The target is a DUF7668 domain-containing protein from Gammaproteobacteria.

Target sequence: MLVIKDEENELPIPQVWRDVFCQIAKVLSKKDYLVNSTIPNVPSLSLDDSKYIEDNIESYGEELTELPAETWDSSIYLWMGSHWDVIIDLWTLGEGRSDLVLSAKVYETNNEYKFKIEMVYVP

Starting minibinder sequence: DRYEEIFERQRRNAELLGNNEEYANFAEEQYRKYLAGEISDDEFQTRLFHFHFRFFLERGIPPGYFR

Computed backbone of the complex, before any changes:
Amino acid sequence: MLVIKDEENELPIPQVWRDVFCQIAKVLSKKDYLVNSTIPNVPSLSLDDSKYIEDNIESYGEELTELPAETWDSSIYLWMGSHWDVIIDLWTLGEGRSDLVLSAKVYETNNEYKFKIEMVYVP
Amino acid sequence: DRYEEIFERQRRNAELLGNNEEYANFAEEQYRKYLAGEISDDEFQTRLFHFHFRFFLERGIPPGYFR
Repeated sequence: MLVIKDEENELPIPQVWRDVFCQIAKVLSKKDYLVNSTIPNVPSLSLDDSKYIEDNIESYGEELTELPAETWDSSIYLWMGSHWDVIIDLWTLGEGRSDLVLSAKVYETNNEYKFKIEMVYVP
Repeated sequence: DRYEEIFERQRRNAELLGNNEEYANFAEEQYRKYLAGEISDDEFQTRLFHFHFRFFLERGIPPGYFR
């Protein structure tokens, strides 16, 4: 599944990115809100960004899980001209599909993708 | 009850942006379709999720602006 630069159409998450988002969700489910794990091409969060994400997840009040296959039925990305904006549906033990989403930006440089975590929130 | 919470949140978000009519009308239309059995609960949530992504992102509103 190719990564597409189409400003007009939101599309399902490309297969080549899915493992990265699964790893991010797994780290967050273990309450590592700095994302200190060595996930390829995903920088750790600043203390300020990590605090906002932690506050949003903890105030939601449900325990995050890893992403099941159903995540890819609803999660989407869009080309913004210089990067892609991404929104990933998140899951919890108590609810299954939650109201929480992960927002991220993806950049392409030198034939590599870099993934910047932006926020976790309820849209 | 859950849908009332969704509507209140979405209406509040749109009101803060000064554009609550478009968002509220979309949400009410999808809810009416859900009640009529035309779409499932999951499809209703997905449609609101996707509308939020396109509607606010194109207006330059950062993700997570509404907490």

The structures and the effects of each edit are inferred from computer predictions, not measured.

## Step 1: His52 to isoleucine

Isoleucine in place of the binder's His52 is expected to reduce affinity sharply. From helix 3, the histidine hydrogen-bonds to the target's Tyr121 and rests against its Pro123. Isoleucine has neither a flat ring nor polar side-chain atoms, which may explain the loss, though the model cannot place this variant reliably. The starting design remains the current lead.

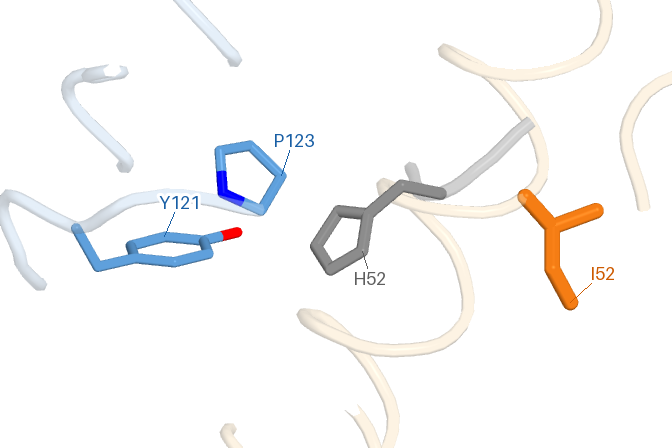
Isoleucine (orange) in place of the binder's His52 (gray), with the target's Tyr121 and Pro123 in blue. The close-ups each come from a single predicted structure, whose polar contacts are dashed; the description keeps to bonds found in a majority of the models.

## Step 2: Asp42 to threonine

With threonine in place of Asp42, the binder is strongly disfavored by the calculation. This helix 3 aspartate holds the target's Arg97 through a salt bridge and a backbone hydrogen bond. No dependable complex emerges for the variant, but a likely cost is the negative charge that complemented the arginine.

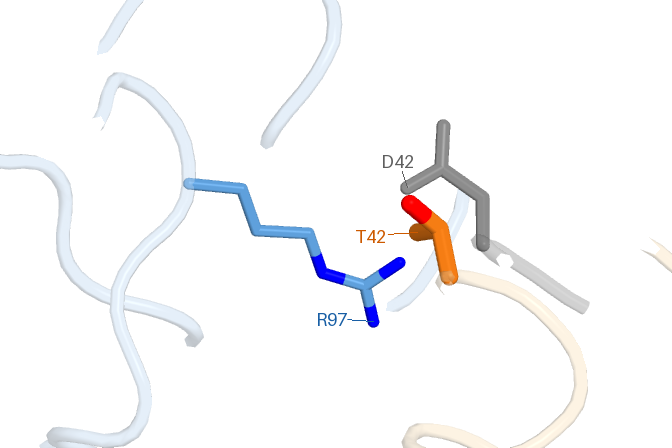
Threonine in place of Asp42, overlaid on the earlier design's pose beside the target's Arg97.

## Step 3: Phe53 to tyrosine

Tyrosine in place of Phe53 makes the design less likely to bind, by the model. The phenylalanine extends from helix 3 into a broad target patch of Glu10, Ile76, Tyr77, Leu78, Asp85 and Ile87. An added hydroxyl may be hard to accommodate on this partly hydrophobic surface, although the variant's bound position is uncertain.

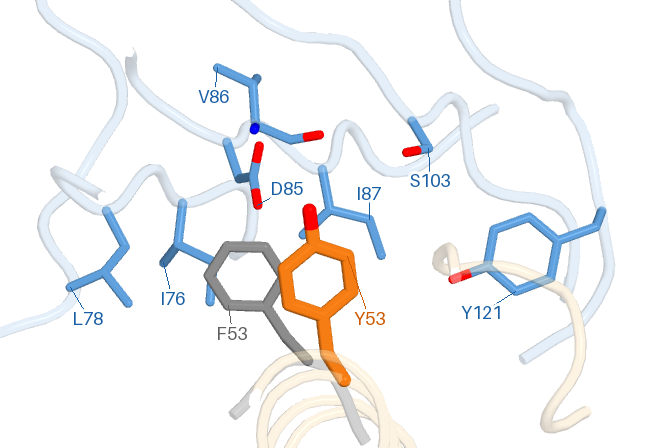
Tyrosine in place of Phe53, overlaid on the earlier pose among target residues including Ile76, Leu78, Asp85 and Ile87.

## Step 4: Arg2 to glutamate

Glutamate in place of Arg2, on the binder's helix 1, is predicted to be highly deleterious. The arginine forms a salt bridge with the target's Asp99. Reversing its charge plausibly turns attraction into repulsion, but there is no trustworthy structure of the variant to check.

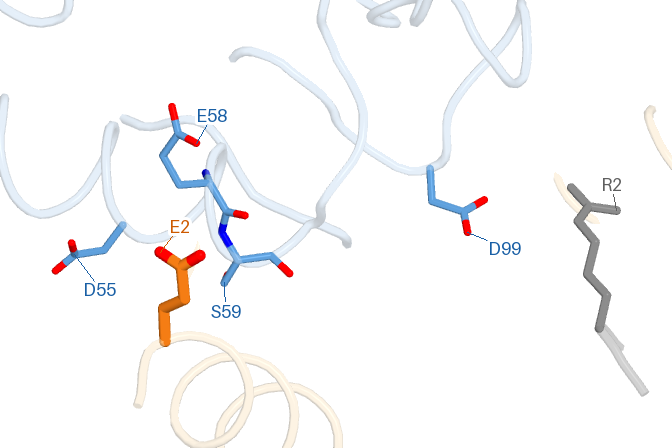
Glutamate in place of Arg2, overlaid on the earlier pose near the target's Asp55, Glu58, Ser59 and Asp99.

## Step 5: Pro63 to glutamate

Putting glutamate in place of Pro63 is expected to reduce affinity greatly. The proline sits in a binder loop, against the target's Ser103 and Tyr121. A flexible, charged side chain may suit that spot less well than a compact ring, though the new contacts cannot be assigned with confidence.

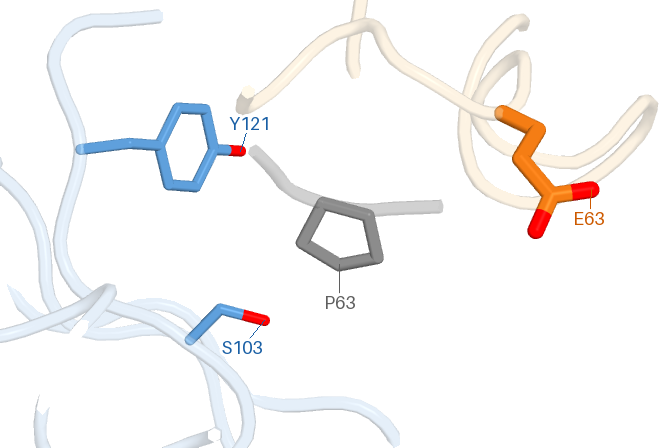
Glutamate in place of Pro63, overlaid on the earlier pose with the target's Ser103 and Tyr121.

## Step 6: Asp42 to leucine

Leucine in place of the binder's Asp42 is heavily disfavored by the calculation, which finds no convincing bound arrangement. Like threonine, leucine cannot form the salt bridge to the target's Arg97. A small polar residue and a larger hydrophobic one both fare badly, suggesting that the charge matters.

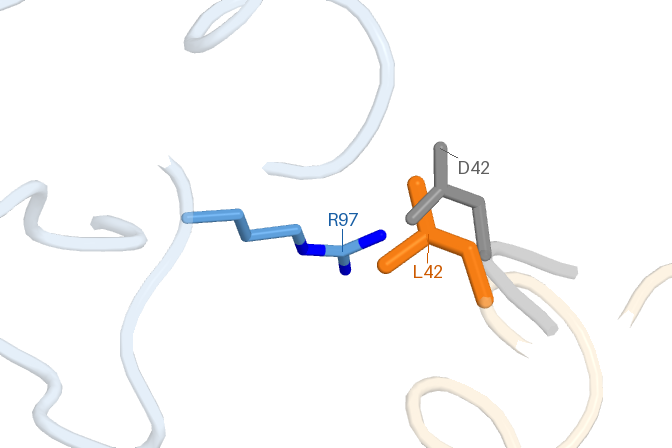
Leucine in place of Asp42, overlaid on the earlier pose beside the target's Arg97.

## Step 7: Pro63 to methionine

A binder with methionine in place of Pro63 is much less likely to bind, by the model. Methionine could in principle offer the target's Ser103 and Tyr121 a nonpolar surface, as proline does, yet the complex is poorly defined. Glutamate's charge therefore cannot explain both losses here; this design may depend on the loop's shape.

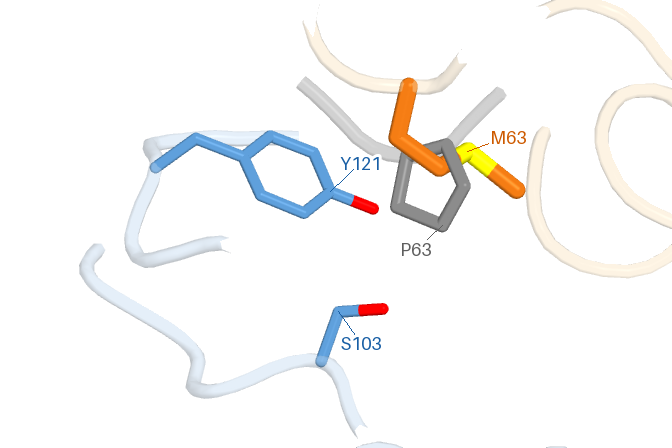
Methionine in place of Pro63, overlaid on the earlier pose with the target's Ser103 and Tyr121.

## Step 8: Leu57 to phenylalanine

Phenylalanine in place of Leu57, on the binder's helix 3, is predicted to be strongly deleterious. Leucine nestles against the target's Met80 and Asp85. The replacement is also hydrophobic, so its larger, rigid ring is the likely problem, although the prediction is too uncertain to show a clash.

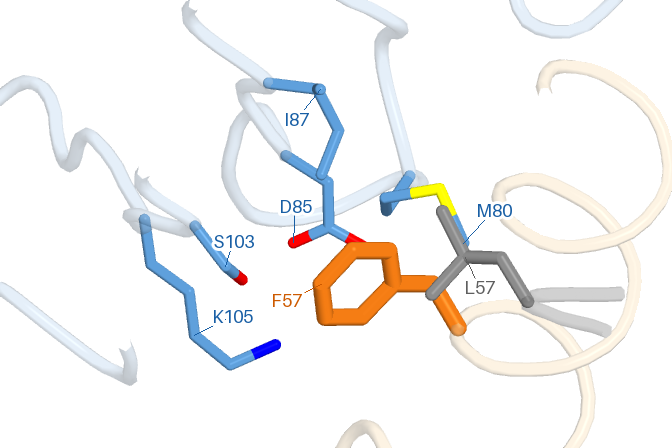
Phenylalanine in place of Leu57, with the target's Met80, Asp85, Ile87, Ser103 and Lys105.

## Step 9: Arg9 to tryptophan

Tryptophan in place of the binder's Arg9 is expected to reduce affinity substantially. Reaching from helix 1, the arginine lies along the target's Val122 and hydrogen-bonds to the backbone of its last residue, Pro123. A bulky indole probably cannot reproduce that flexible reach and charged tip. Where the variant would sit is unresolved.

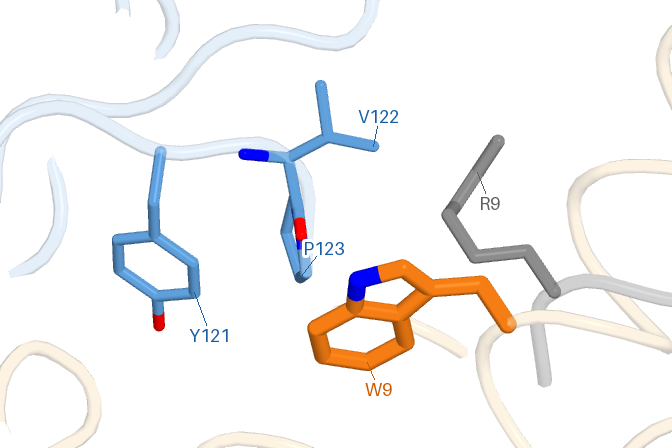
Tryptophan in place of Arg9, with the target's Tyr121, Val122 and Pro123.

## Step 10: Arg9 to valine

Valine in place of the binder's Arg9 is also strongly disfavored by the calculation, again without a reliable complex. Its short side chain has no way to hydrogen-bond to the target's Pro123. Together with tryptophan, it suggests that hydrophobic surface, large or small, does not substitute for arginine here.

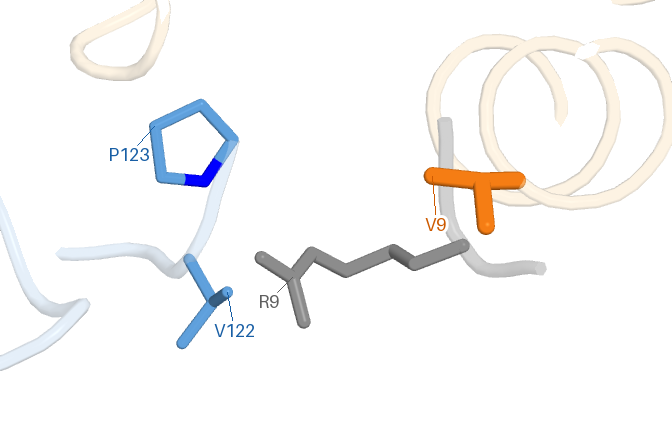
Valine in place of Arg9, with the target's Val122 and Pro123.

## Step 11: Phe49 to histidine

Histidine in place of Phe49, on the binder's helix 3, is expected to enhance affinity greatly. Phenylalanine leans on the target's Ser74, Ile87 and Val101. Histidine keeps the Val101 contact, meets the target's Asp99 and Pro123, and hydrogen-bonds to its Asp89. A polar ring seems better matched to these acidic neighbors.

Elsewhere, the binder's Arg9 gains a hydrogen bond to the target's Val122 backbone, its Gln45 gains one to target Asp99, and its Pro63 reaches target Met119. The hydrogen bonds from binder Gln10 to target Pro123 and from binder His52 to target Tyr121 disappear. This variant becomes the current lead, and His49 is carried forward.

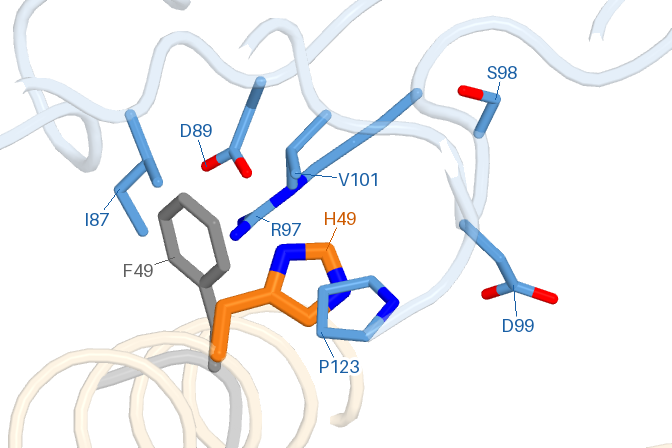
Histidine in place of Phe49, with target residues including Asp89, Asp99, Val101 and Pro123.

## Step 12: Pro63 to glutamine

Glutamine in place of the binder's Pro63 is predicted to be neutral. In the current lead, proline contacts the target's Ser103, Glu118, Met119 and Tyr121; glutamine loses Glu118 and only grazes the rest. Binder Gln10 and His52 re-engage target Pro123 and Tyr121, respectively, while binder Arg9 loses its bond to target Val122.

These shifts may balance out, or His49 may make the loop less critical than it was for the glutamate and methionine edits. The current lead keeps proline.

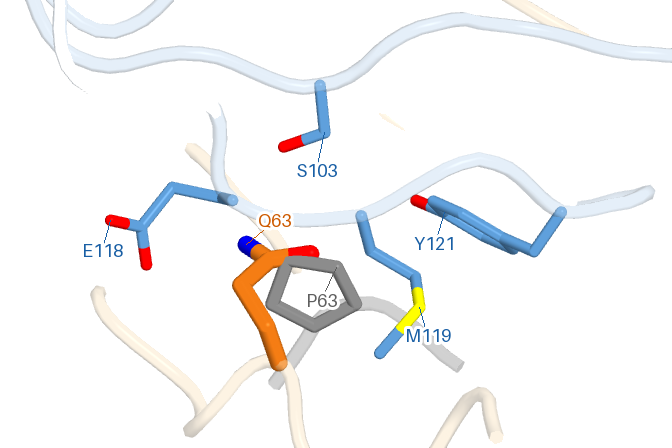
Glutamine in place of Pro63, with the target's Ser103, Glu118, Met119 and Tyr121.

## Step 13: Phe53 to leucine

With leucine in place of Phe53, the design is far less likely to bind, by the model. The phenylalanine still covers the target patch around Ile76, Leu78 and Ile87, now including Val86. Leucine yields no well-defined complex, perhaps because it is too small and the wrong shape to cover that surface.

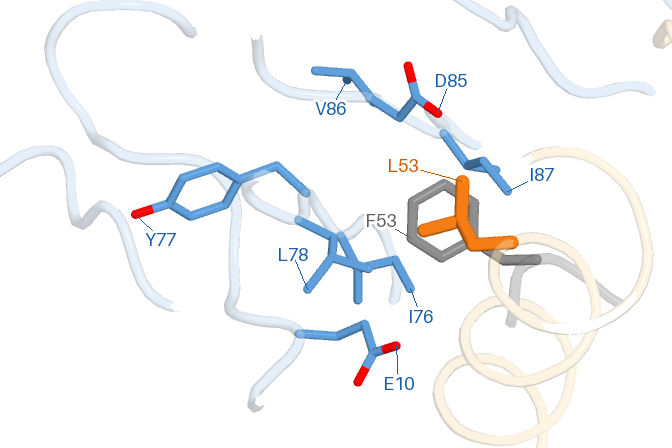
Leucine in place of Phe53, with target residues including Glu10, Ile76, Leu78 and Ile87.

## Step 14: His50 to phenylalanine

Phenylalanine in place of His50, on the binder's helix 3, is predicted to be very deleterious. Both rings touch the target's Ile76, but only histidine hydrogen-bonds to its Ser74 backbone. Binder Arg9 also loses its bond to target Val122, and binder Gln45 its bonds to target Ser98 and Asp99. The histidine's polar contact may help align the wider interface.

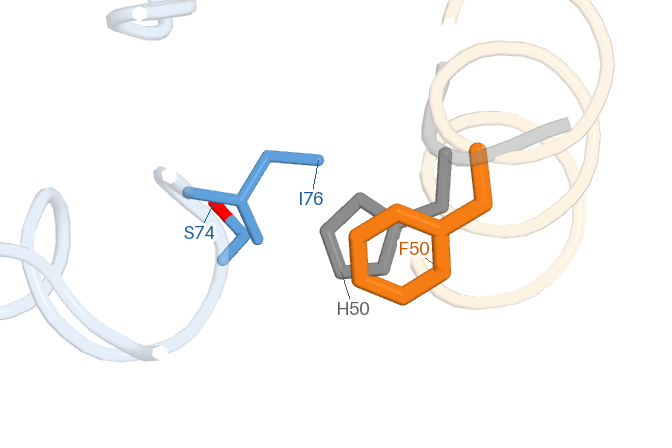
Phenylalanine in place of His50, with the target's Ser74 and Ile76.

## Step 15: Phe53 to tyrosine, alongside His49

Tyrosine in place of the binder's Phe53, this time with His49 present, is expected to reduce affinity sharply. Tyrosine hydrogen-bonds to the target's Asp85 but gives up contact with its Ile76, Tyr77 and Val86. Binder His52 gains a bond to the target's Pro123 backbone, while binder Gln45 loses its bond to target Ser98 and binder Leu57 leaves target Asp85. The new hydrogen bonds apparently do not repay the lost fit.

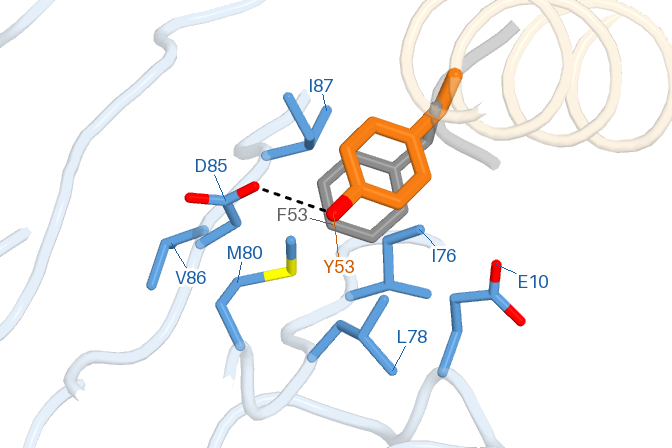
Tyrosine in place of Phe53, with target residues including Glu10, Leu78, Asp85 and Ile87.

## Step 16: Asn13 to tyrosine

Tyrosine in place of Asn13, on the binder's helix 1, is favored by the calculation. Asparagine makes no consistent contact, whereas tyrosine lies against the target's Pro123 and hydrogen-bonds to its Val122 backbone. The longer side chain probably bridges a gap to the target's tail.

Binder Arg9 gives up its own bond to that valine, but binder Gln10 and His52 regain theirs to target Pro123 and Tyr121, respectively. Tyr13 joins His49 in the current lead.

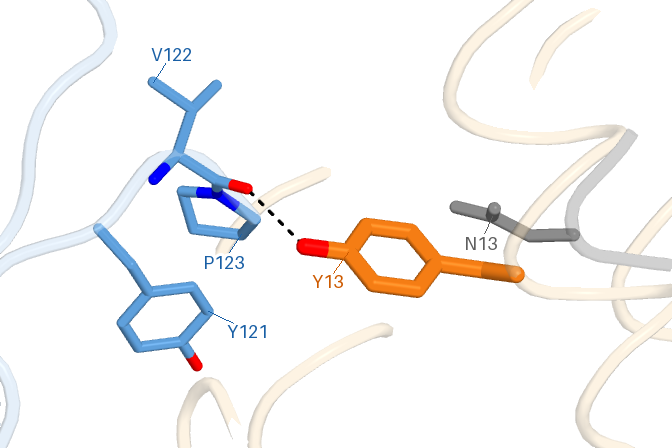
Tyrosine in place of Asn13, with the target's Tyr121, Val122 and Pro123.

## Step 17: Gln45 to isoleucine

Isoleucine in place of Gln45, on the binder's helix 3, is predicted to be beneficial. It stays against the target's Arg97 while giving up hydrogen bonds to the target's Ser98 backbone and Asp99. A hydrophobic side chain may better suit the nonpolar stretch of that arginine.

Helix 1 may contribute too: binder Arg2 now bonds to the target's Arg97 backbone, and binder Ile6 touches target Asp99. Binder Pro63 picks up target Glu118, while binder His52 and Phe53 lose target Tyr121 and Tyr77, respectively. Ile45 is added to the current lead.

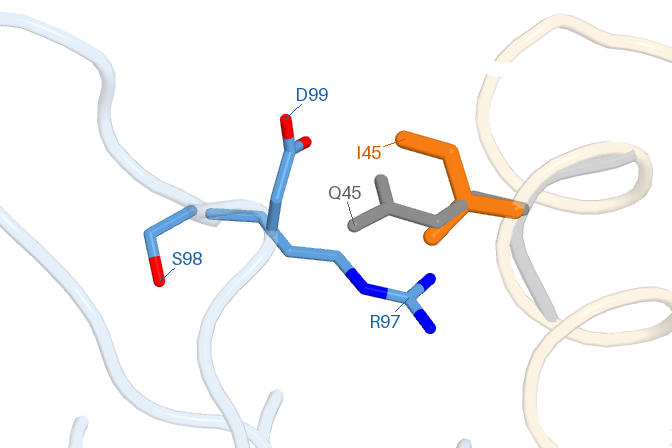
Isoleucine in place of Gln45, with the target's Arg97, Ser98 and Asp99.

## Step 18: Ile45 to leucine

Leucine in place of the binder's Ile45 is expected to leave affinity about unchanged. Both rest on the target's Arg97, suggesting that nonpolar bulk matters more here than the branching pattern. The current lead retains isoleucine.

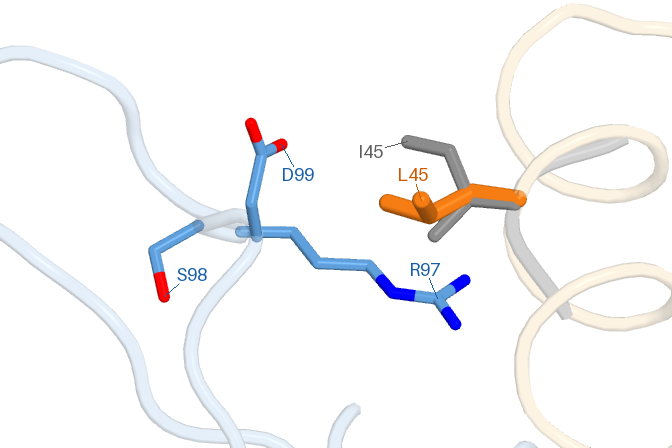
Leucine in place of Ile45, with the target's Arg97, Ser98 and Asp99.

## What this target wants from a binder

The best design combines Tyr13, Ile45 and His49. Its interface is confidently modelled, and it is predicted to be far more likely to bind than the starting design.

Final sequence: DRYEEIFERQRRYAELLGNNEEYANFAEEQYRKYLAGEISDDEFITRLHHFHFRFFLERGIPPGYFR

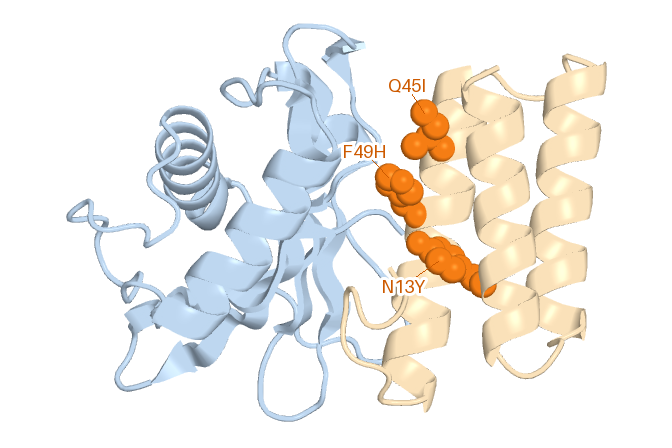
The final complex, with the target in pale blue, the binder in pale orange and the binder's Tyr13, Ile45 and His49 side chains as orange spheres.

On the binder's helix 3, the predictions favor a negative charge at position 42 and an aliphatic side chain at 45, both facing the target's Arg97. They prefer histidine to phenylalanine at 49 and 50, where it can hydrogen-bond to the target's Asp89 and Ser74 backbone. Phenylalanine at 53 and leucine at 57 suit the target patch around Ile76, Leu78, Met80 and Ile87.

On helix 1, they favor arginine at 2 for the target's Asp99, with arginine at 9 and tyrosine at 13 for its Val122 and Pro123. The binder's His52 and Pro63 also meet this end of the target, although glutamine is tolerated at 63 with His49 present.

The predictions argue against removing or reversing the charges at binder positions 2, 9 and 42, putting hydrophobic residues at 50 or 52, and enlarging 57. They also disfavor shrinking Phe53 or adding a hydroxyl to it, even when that creates a new hydrogen bond.